# Mutating a nanobody against YjbR

The target was the YjbR protein from Hyphomicrobiales.

Target sequence: MATSPDDLRRIFLALPGVAESTHHGTMSFMVAKRFLGRIRDEDTVFALRCELDERDFLIEIEPEAFFTTDHYRGYPYVLIRLAAIDAERMAPLVERAWRMAAPKRLIASYDQARAAEG

Starting nanobody, numbered sequentially along the chain: DVQLVESGGGLVQAGGSLRLSCAASGFTIIDYGMYWGRQAPGKGREWVSGISWGSGLIAYAKSVKGRFTISRDNAKNTLYLQMNNLKPEDTALYYCARMDKRLRRVAYWGQGTQVTVSS

Modelled complex:
Amino acid sequence: MATSPDDLRRIFLALPGVAESTHHGTMSFMVAKRFLGRIRDEDTVFALRCELDERDFLIEIEPEAFFTTDHYRGYPYVLIRLAAIDAERMAPLVERAWRMAAPKRLIASYDQARAAEG
Amino acid sequence: DVQLVESGGGLVQAGGSLRLSCAASGFTIIDYGMYWGRQAPGKGREWVSGISWGSGLIAYAKSVKGRFTISRDNAKNTLYLQMNNLKPEDTALYYCARMDKRLRRVAYWGQGTQVTVSS
């Protein structure tokens, strides 16, 4: 019921234009040179791009999985305890982070391809 | 002046359904995270469901997932909770609630609507 680093790679790299990188010596993901998130704390926590109001929502309803720190105050990221969330639940959060950062043309192409498969 | 007014509660047999409404005034609900919570007699308040601003994220408590559906009608500025397959343990006072963006937490509640599920 946890999300592993391999799960993160599978989920992130399935989205168009996402590339794995290293940020502060840890596994990270980007799209179009924009940061999506990185693993932390010996692979136990993932910092994921998330709108502040949605971060506050997630922390309010599920504090055992979602949190923040003073470092992230005012920045659009949520911290996720990977042991508390499985890959199935992680995937839509990652896609939402990607939609926040990806160029609109890339999102439109992705949506068109999925509609054609559909 | 922020106001949240719940309605649609009542007495229902186990297995039945109810739809709760929360009429909001003083703000536009699509711009805020909105929540349903409940409080059973002698118990603490618990979150039931939430919907983020712009409806990008929806969450449910484990005890209601698959049975309850949160939604909103932006034209009517109204939040809904469709409750299906009701159980006696769903008996509670149900409130809607709104996030306060400055405080970064829920800070506005309605007075609530009573739901009583008989066995």
């Amino acid at each position: 019921m946890a999300t592993s680093p391999d799960d993160l790679r599978r989920i992130f790299l399935a989205l168009p234009g996402v590339a794995e990188s290293t940020h502060h010596g840890t596994m990270s993901f980007m799209v179009a040179k924009r940061f999506l998130g990185r693993i932390r704390d010996e692979d136990t926590v993932f910092a994921l791009r998330c709108e502040l109001d949605e971060r506050d929502f997630l922390i309010e309803i599920e504090p055992e999985a979602f949190f923040t720190t003073d470092h992230y105050r005012g920045y659009p990221y949520v911290l996720i305890r990977l042991a508390a969330i499985d890959a199935e639940r992680m995937a839509p959060l990652v896609e939402r982070a990607w939609r926040m950062a990806a160029p609109k043309r890339l999102i439109a192409s992705y949506d068109q391809a999925r509609a054609a498969e559909g | 002046d922020v106001q949240l007014v719940e309605s649609g509660g009542g007495l229902v047999q186990a297995g039945g359904s109810l739809r709760l409404s929360c009429a909001a005034s003083g703000f536009t609900i699509i711009d805020y995270g909105m929540y349903w919570g409940r409080q059973a007699p002698g118990k603490g308040r618990e979150w039931v469901s939430g919907i983020s601003w712009g409806s990008g994220l929806i969450a449910y408590a484990k005890s209601v997932k698959g049975r309850f559906t949160i939604s909103r009608d932006n034209a009517k500025n109204t939040l809904y909770l469709q409750m299906n397959n009701l159980k006696p343990e769903d008996t509670a006072l149900y409130y809607c609630a709104r996030m306060d963006k400055r405080l970064r937490r829920v800070a506005y509640w309605g007075q609530g609507t009573q739901v009583t599920v008989s066995s």

All structures and effects described here were computed, and none was measured in an experiment.

## Step 1: R104N

Replacing Arg104 in the nanobody's CDR3 with asparagine weakened the modelled interaction, so the starting sequence remained the working design. A long, positive side chain became short and neutral, but neither version could be placed reliably on the target, leaving no contacts to explain the loss.

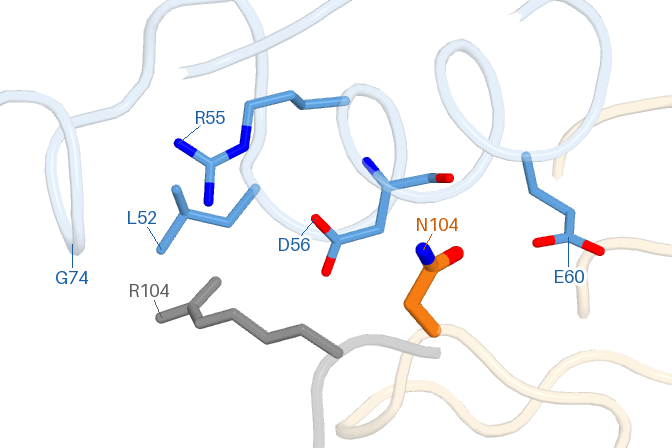
R104N near target Arg55, Asp56 and Glu60, with the old side chain in gray, the new one in orange and target residues in blue. Throughout, dashed lines are the polar contacts of just the one model drawn; the description keeps to bonds found in a majority of the models.

## Step 2: R104H

Histidine at the same position left the predicted interaction about where it was, and arginine stayed. The polar ring seemed an adequate substitute in this background, though the binding geometry was still too uncertain to say why.

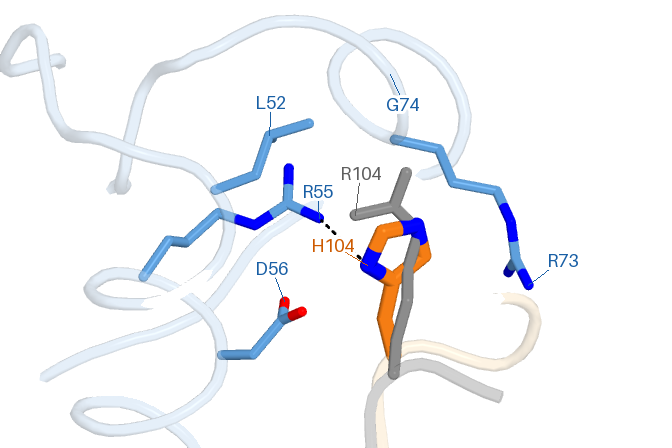
R104H beside target Arg55, Asp56 and Arg73.

## Step 3: R104T

Threonine in place of Arg104 was expected to hurt and was set aside. Like asparagine, it is short and uncharged, so lost reach or charge may have mattered, but there was again no dependable pose to check.

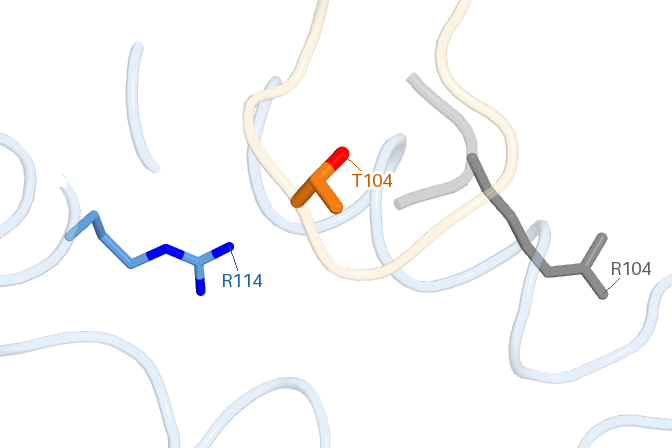
R104T with target Arg114, the old binder overlaid on the new pose.

## Step 4: Y35N

The modelled interaction got weaker when Tyr35 in CDR1 became asparagine, so tyrosine was retained. The mutation removed a broad aromatic surface, although what that surface touched could not be established in these uncertain complexes.

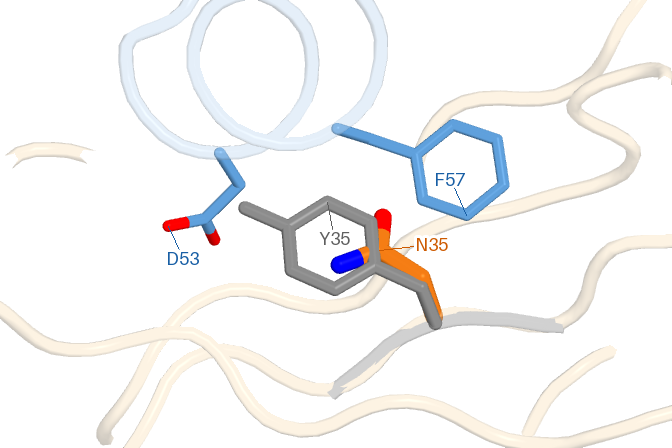
Y35N with target Asp53 and Phe57, the old binder overlaid on the new pose.

## Step 5: W53G

Changing Trp53 in CDR2 to glycine strengthened the modelled interaction, and W53G entered the working design. The nanobody now took up a credible pose, in which Gly53 only grazed the target's Asp53. Since glycine offered so little contact of its own, the gain probably came from removing a bulky obstacle or letting the loop bend differently.

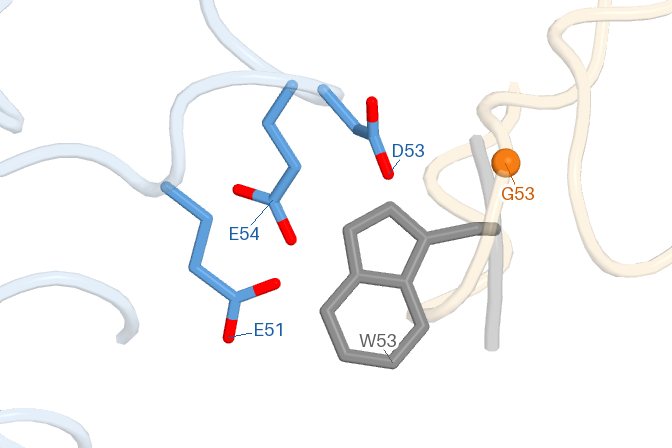
W53G beside target Glu51, Asp53 and Glu54.

## Step 6: G33S

Serine in place of Gly33 in CDR1 was expected to help, and it joined W53G in the working design. Glycine had made no consistent contact, whereas Ser33 rested against the target's Phe57, suggesting that it filled a gap beside the ring. Elsewhere, the nanobody's framework residue Trp47 gained packing and a hydrogen bond with target Glu60, while its Ser55 lost a hydrogen bond to target Arg96.

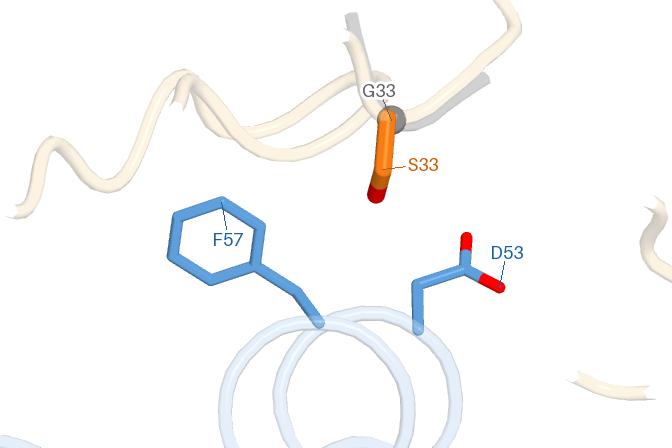
G33S with target Asp53 and Phe57.

## Step 7: S33A

Turning the new Ser33 into alanine made little difference to the prediction, so serine stayed. Alanine also lay against target Phe57, which suggests that the hydroxyl was dispensable. A hydrogen bond from binder Ser55 to target Arg96 returned and binder Arg104 formed a salt bridge with target Asp56, without a net benefit.

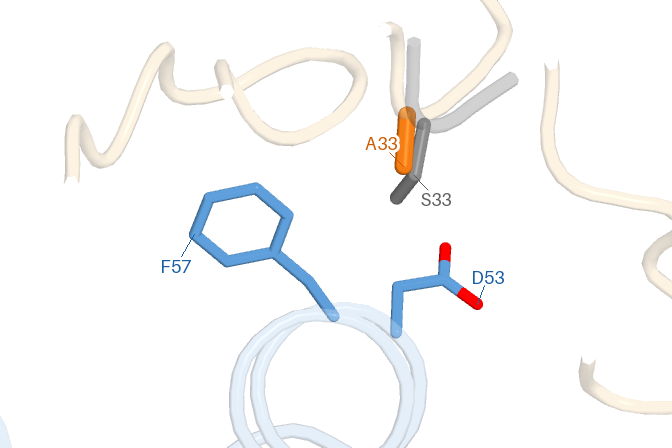
S33A with target Asp53 and Phe57.

## Step 8: V106P

With proline replacing Val106 in CDR3, the modelled interaction got much weaker, and the mutation was dropped. Valine had both touched target Glu60 and hydrogen-bonded to it through the backbone. Proline, which has no backbone NH to donate, kept only the packing.

The nanobody's Trp47 also lost its hold on Glu60, and its Leu57 came away from target Glu54. Regaining the bond from binder Ser55 to target Arg96 evidently did not compensate.

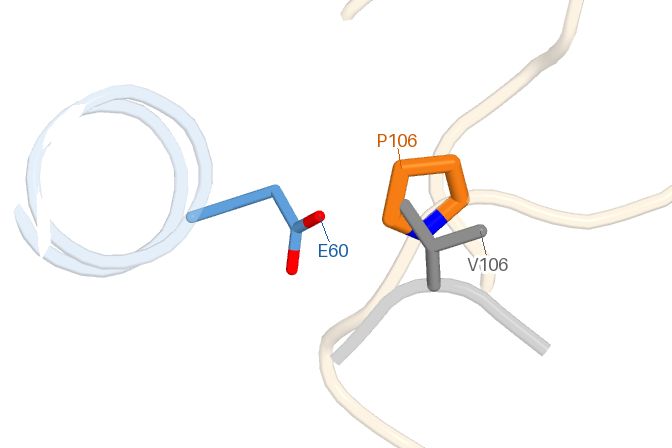
V106P next to target Glu60.

## Step 9: Y35H

Histidine at binder position 35 weakened the predicted interaction and was not kept. Tyr35 had spanned the target's Phe57, Glu60 and Ile61, while the smaller ring packed against Phe57 alone and hydrogen-bonded to Glu60.

The pose shifted, giving binder Ser55 a hydrogen bond to target Asp53 but separating binder Trp47 from Glu60 and binder Ala59 from Ile61. Together with Y35N, this suggests that the position benefits from a large aromatic face.

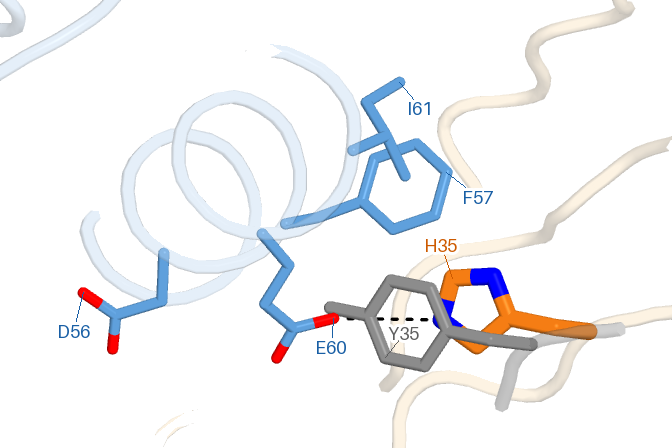
Y35H among target Asp56, Phe57, Glu60 and Ile61.

## Step 10: S52K

Swapping Ser52 in CDR2 for lysine was expected to hurt, leaving the working design unchanged. Serine had touched only target Phe57. Lysine also reached the target's Asp53 and Glu54, forming a salt bridge with the former.

However, the nanobody moved, and its Ser33, Tyr35 and Trp47 lost packing against target Phe57, Glu60 and Ile61, respectively. Its Lys65 also ended up near the target's similarly charged Arg89. Making room for lysine apparently cost more than the salt bridge returned.

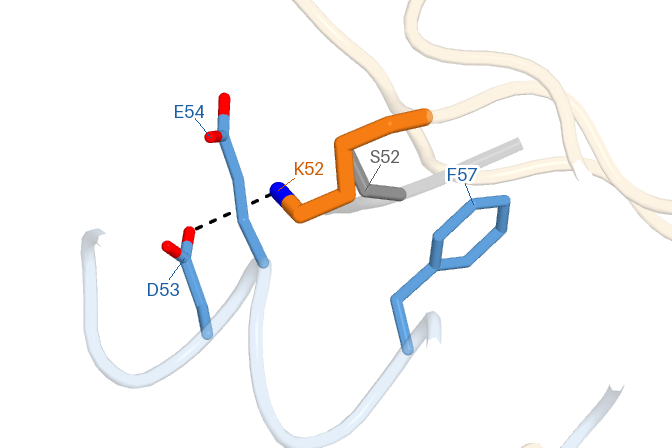
S52K beside target Asp53, Glu54 and Phe57.

## Step 11: R104Y

The modelled interaction became far weaker with tyrosine at binder position 104, so arginine remained. Arg104 had lain against target Asp56 and Arg73, despite the nearby positive charges of the target's Arg55 and Arg73. Tyrosine kept only the Asp56 contact, while binder Ser55 regained its bond to target Arg96. Arginine's flexible reach and attraction to Asp56 may have outweighed any repulsion, although histidine's earlier tolerance cautions against a simple charge rule.

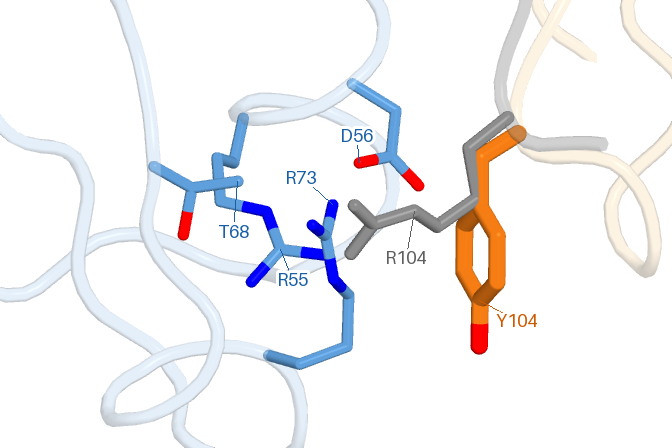
R104Y with target Arg55, Asp56, Thr68 and Arg73.

## Step 12: L57W

Enlarging Leu57 in CDR2 to tryptophan was expected to hurt considerably, and leucine was retained. It had nestled among the target's Glu54, Phe57, Leu58 and Arg96, and tryptophan exchanged the Leu58 contact for one with target Leu93.

Binder Trp47 also lost its hydrogen bond to target Glu60, binder Met99 its packing there, and binder Ala59 its contact with target Ile61. The large ring plausibly kept the surfaces from seating closely.

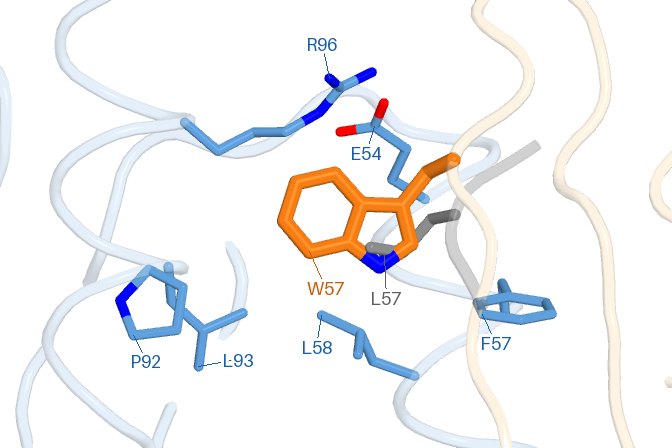
L57W among target Glu54, Phe57, Leu58, Leu93 and Arg96.

## Step 13: R104V

Valine in place of Arg104 sharply weakened the modelled interaction and was discarded. Whereas arginine had reached target Asp56 and Arg73, this variant had no trustworthy pose at all. As with threonine, a short, branched side chain seemed a poor match for these charged surroundings.

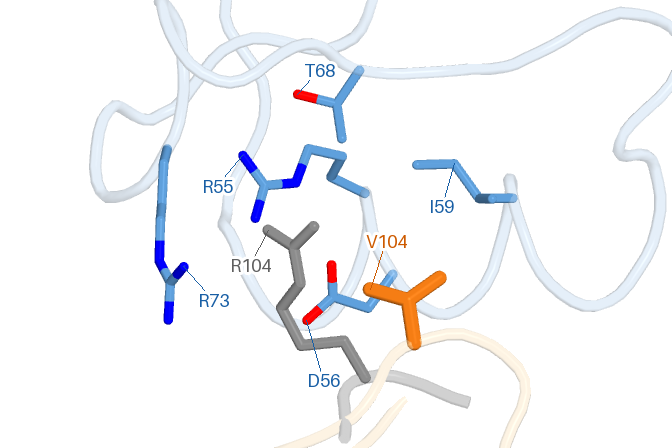
R104V with target Arg55, Asp56, Ile59 and Arg73.

## Step 14: S33M

Methionine at binder position 33 was expected neither to help nor to hurt appreciably, so Ser33 stayed. The longer side chain kept the contact with target Phe57 and added the neighbouring Asp53 and Glu54.

As the pose shifted, binder Ser55 and Leu57 met target Arg96 and Leu93, respectively, and the backbone of binder Ile58 hydrogen-bonded to target Arg89. In exchange, binder Tyr35 lost target Glu60, and binder Leu57 and Ala59 left Phe57. The gains and losses appeared to cancel.

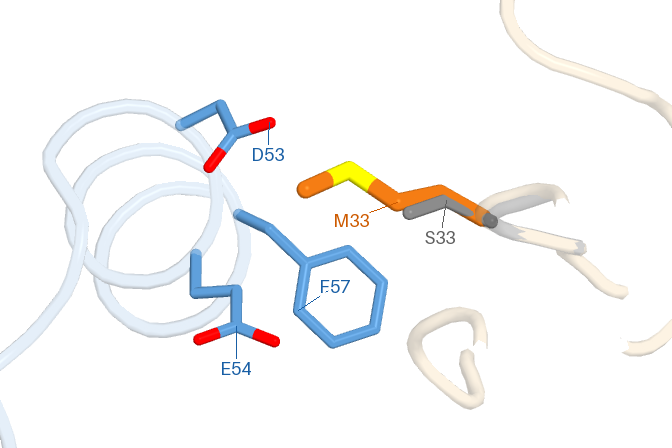
S33M with target Asp53, Glu54 and Phe57, the old binder overlaid on the new pose.

## Step 15: V106G

Cutting Val106 back to glycine made the predicted interaction much weaker, and valine was kept. Its packing and backbone hydrogen bond with target Glu60 dwindled to a glancing contact.

Binder Trp47 left Glu60 and bonded to the backbone of target Ile61, while binder Tyr35 lost target Phe57 and bonded to Glu60. The bond from binder Ser55 to target Arg96 also returned. Unlike proline, glycine retains a backbone NH, so valine's side chain may have helped hold that backbone in position.

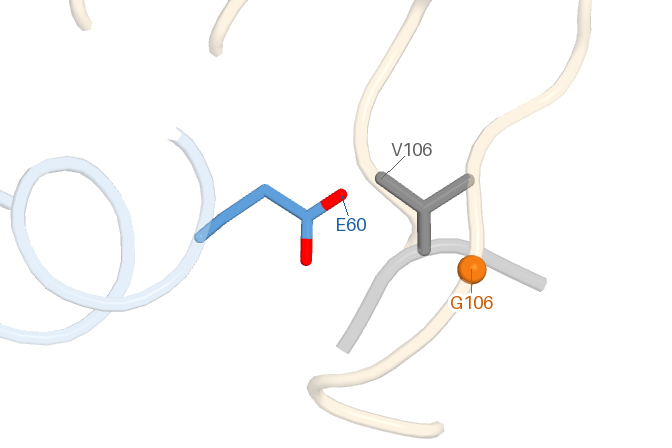
V106G next to target Glu60.

## Step 16: S55R

The modelled interaction got stronger when Ser55 in CDR2 became arginine, and the mutation was carried forward. Serine had touched and hydrogen-bonded to target Glu54. Arginine formed salt bridges with the target's Glu51 and Glu54, lay against Glu51 and target Arg96, and hydrogen-bonded to the Arg96 backbone. Binder Leu57 also picked up target Leu93. Pairing with the acidic patch probably outweighed the like charge of Arg96.

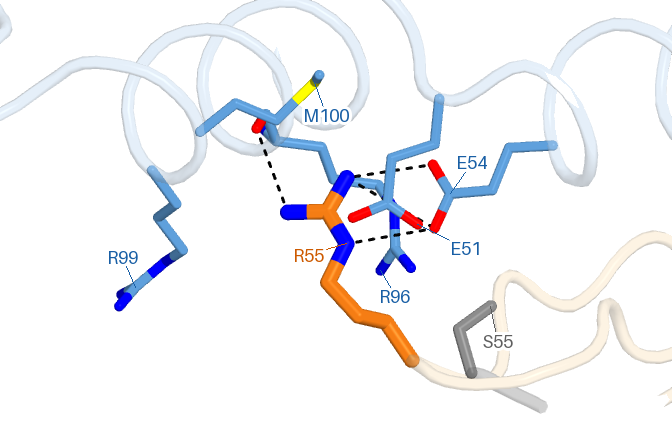
S55R among target Glu51, Glu54 and Arg96.

## G33S, W53G and S55R together

The best design of the series combined G33S, W53G and S55R. Its modelled interaction was far stronger than that of the start, and its interface was predicted with moderate confidence.

Final sequence: DVQLVESGGGLVQAGGSLRLSCAASGFTIIDYSMYWGRQAPGKGREWVSGISGGRGLIAYAKSVKGRFTISRDNAKNTLYLQMNNLKPEDTALYYCARMDKRLRRVAYWGQGTQVTVSS

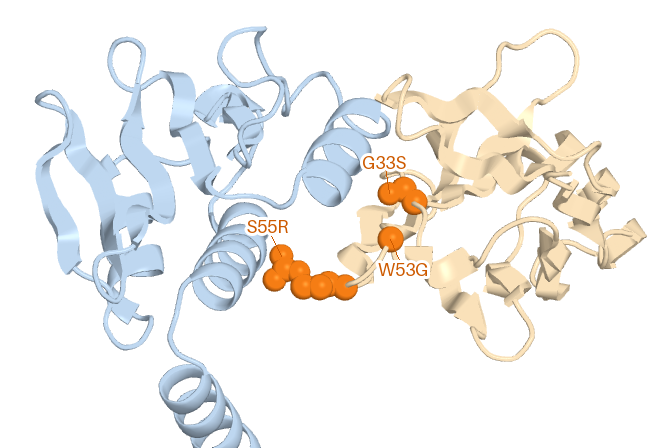
The whole final complex, with the target in pale blue, the binder in pale orange and side chains that differ from the start as orange spheres.

## What the predictions favor against YjbR

The predictions favor a binder that covers the target's helical patch around Phe57, Glu60 and Ile61. On the nanobody, that means large aromatics at Tyr35 and Trp47, a medium-sized hydrophobic Leu57, and small residues at Ser52 and Ala59. Binder Met99 and Val106 add packing against Glu60. Binder position 33 does about equally well with serine, alanine or methionine, while position 53 prefers glycine to tryptophan.

Around this core, long positive side chains suit the target's acidic residues: binder Arg55 pairs with Glu51 and Glu54, binder Lys101 with Asp53, and binder Arg104 with Asp56. The roles of Trp47, Ala59, Met99 and Lys101 rest on modelled contacts alone, since none was mutated.

The predictions disfavor smaller polar residues at binder position 35, lysine at 52, tryptophan at 57, proline or glycine at 106, and asparagine, threonine, tyrosine or valine at 104. Extra hydrogen bonds and salt bridges look most useful when they leave the packing on the target's Phe57, Glu60 and Ile61 intact.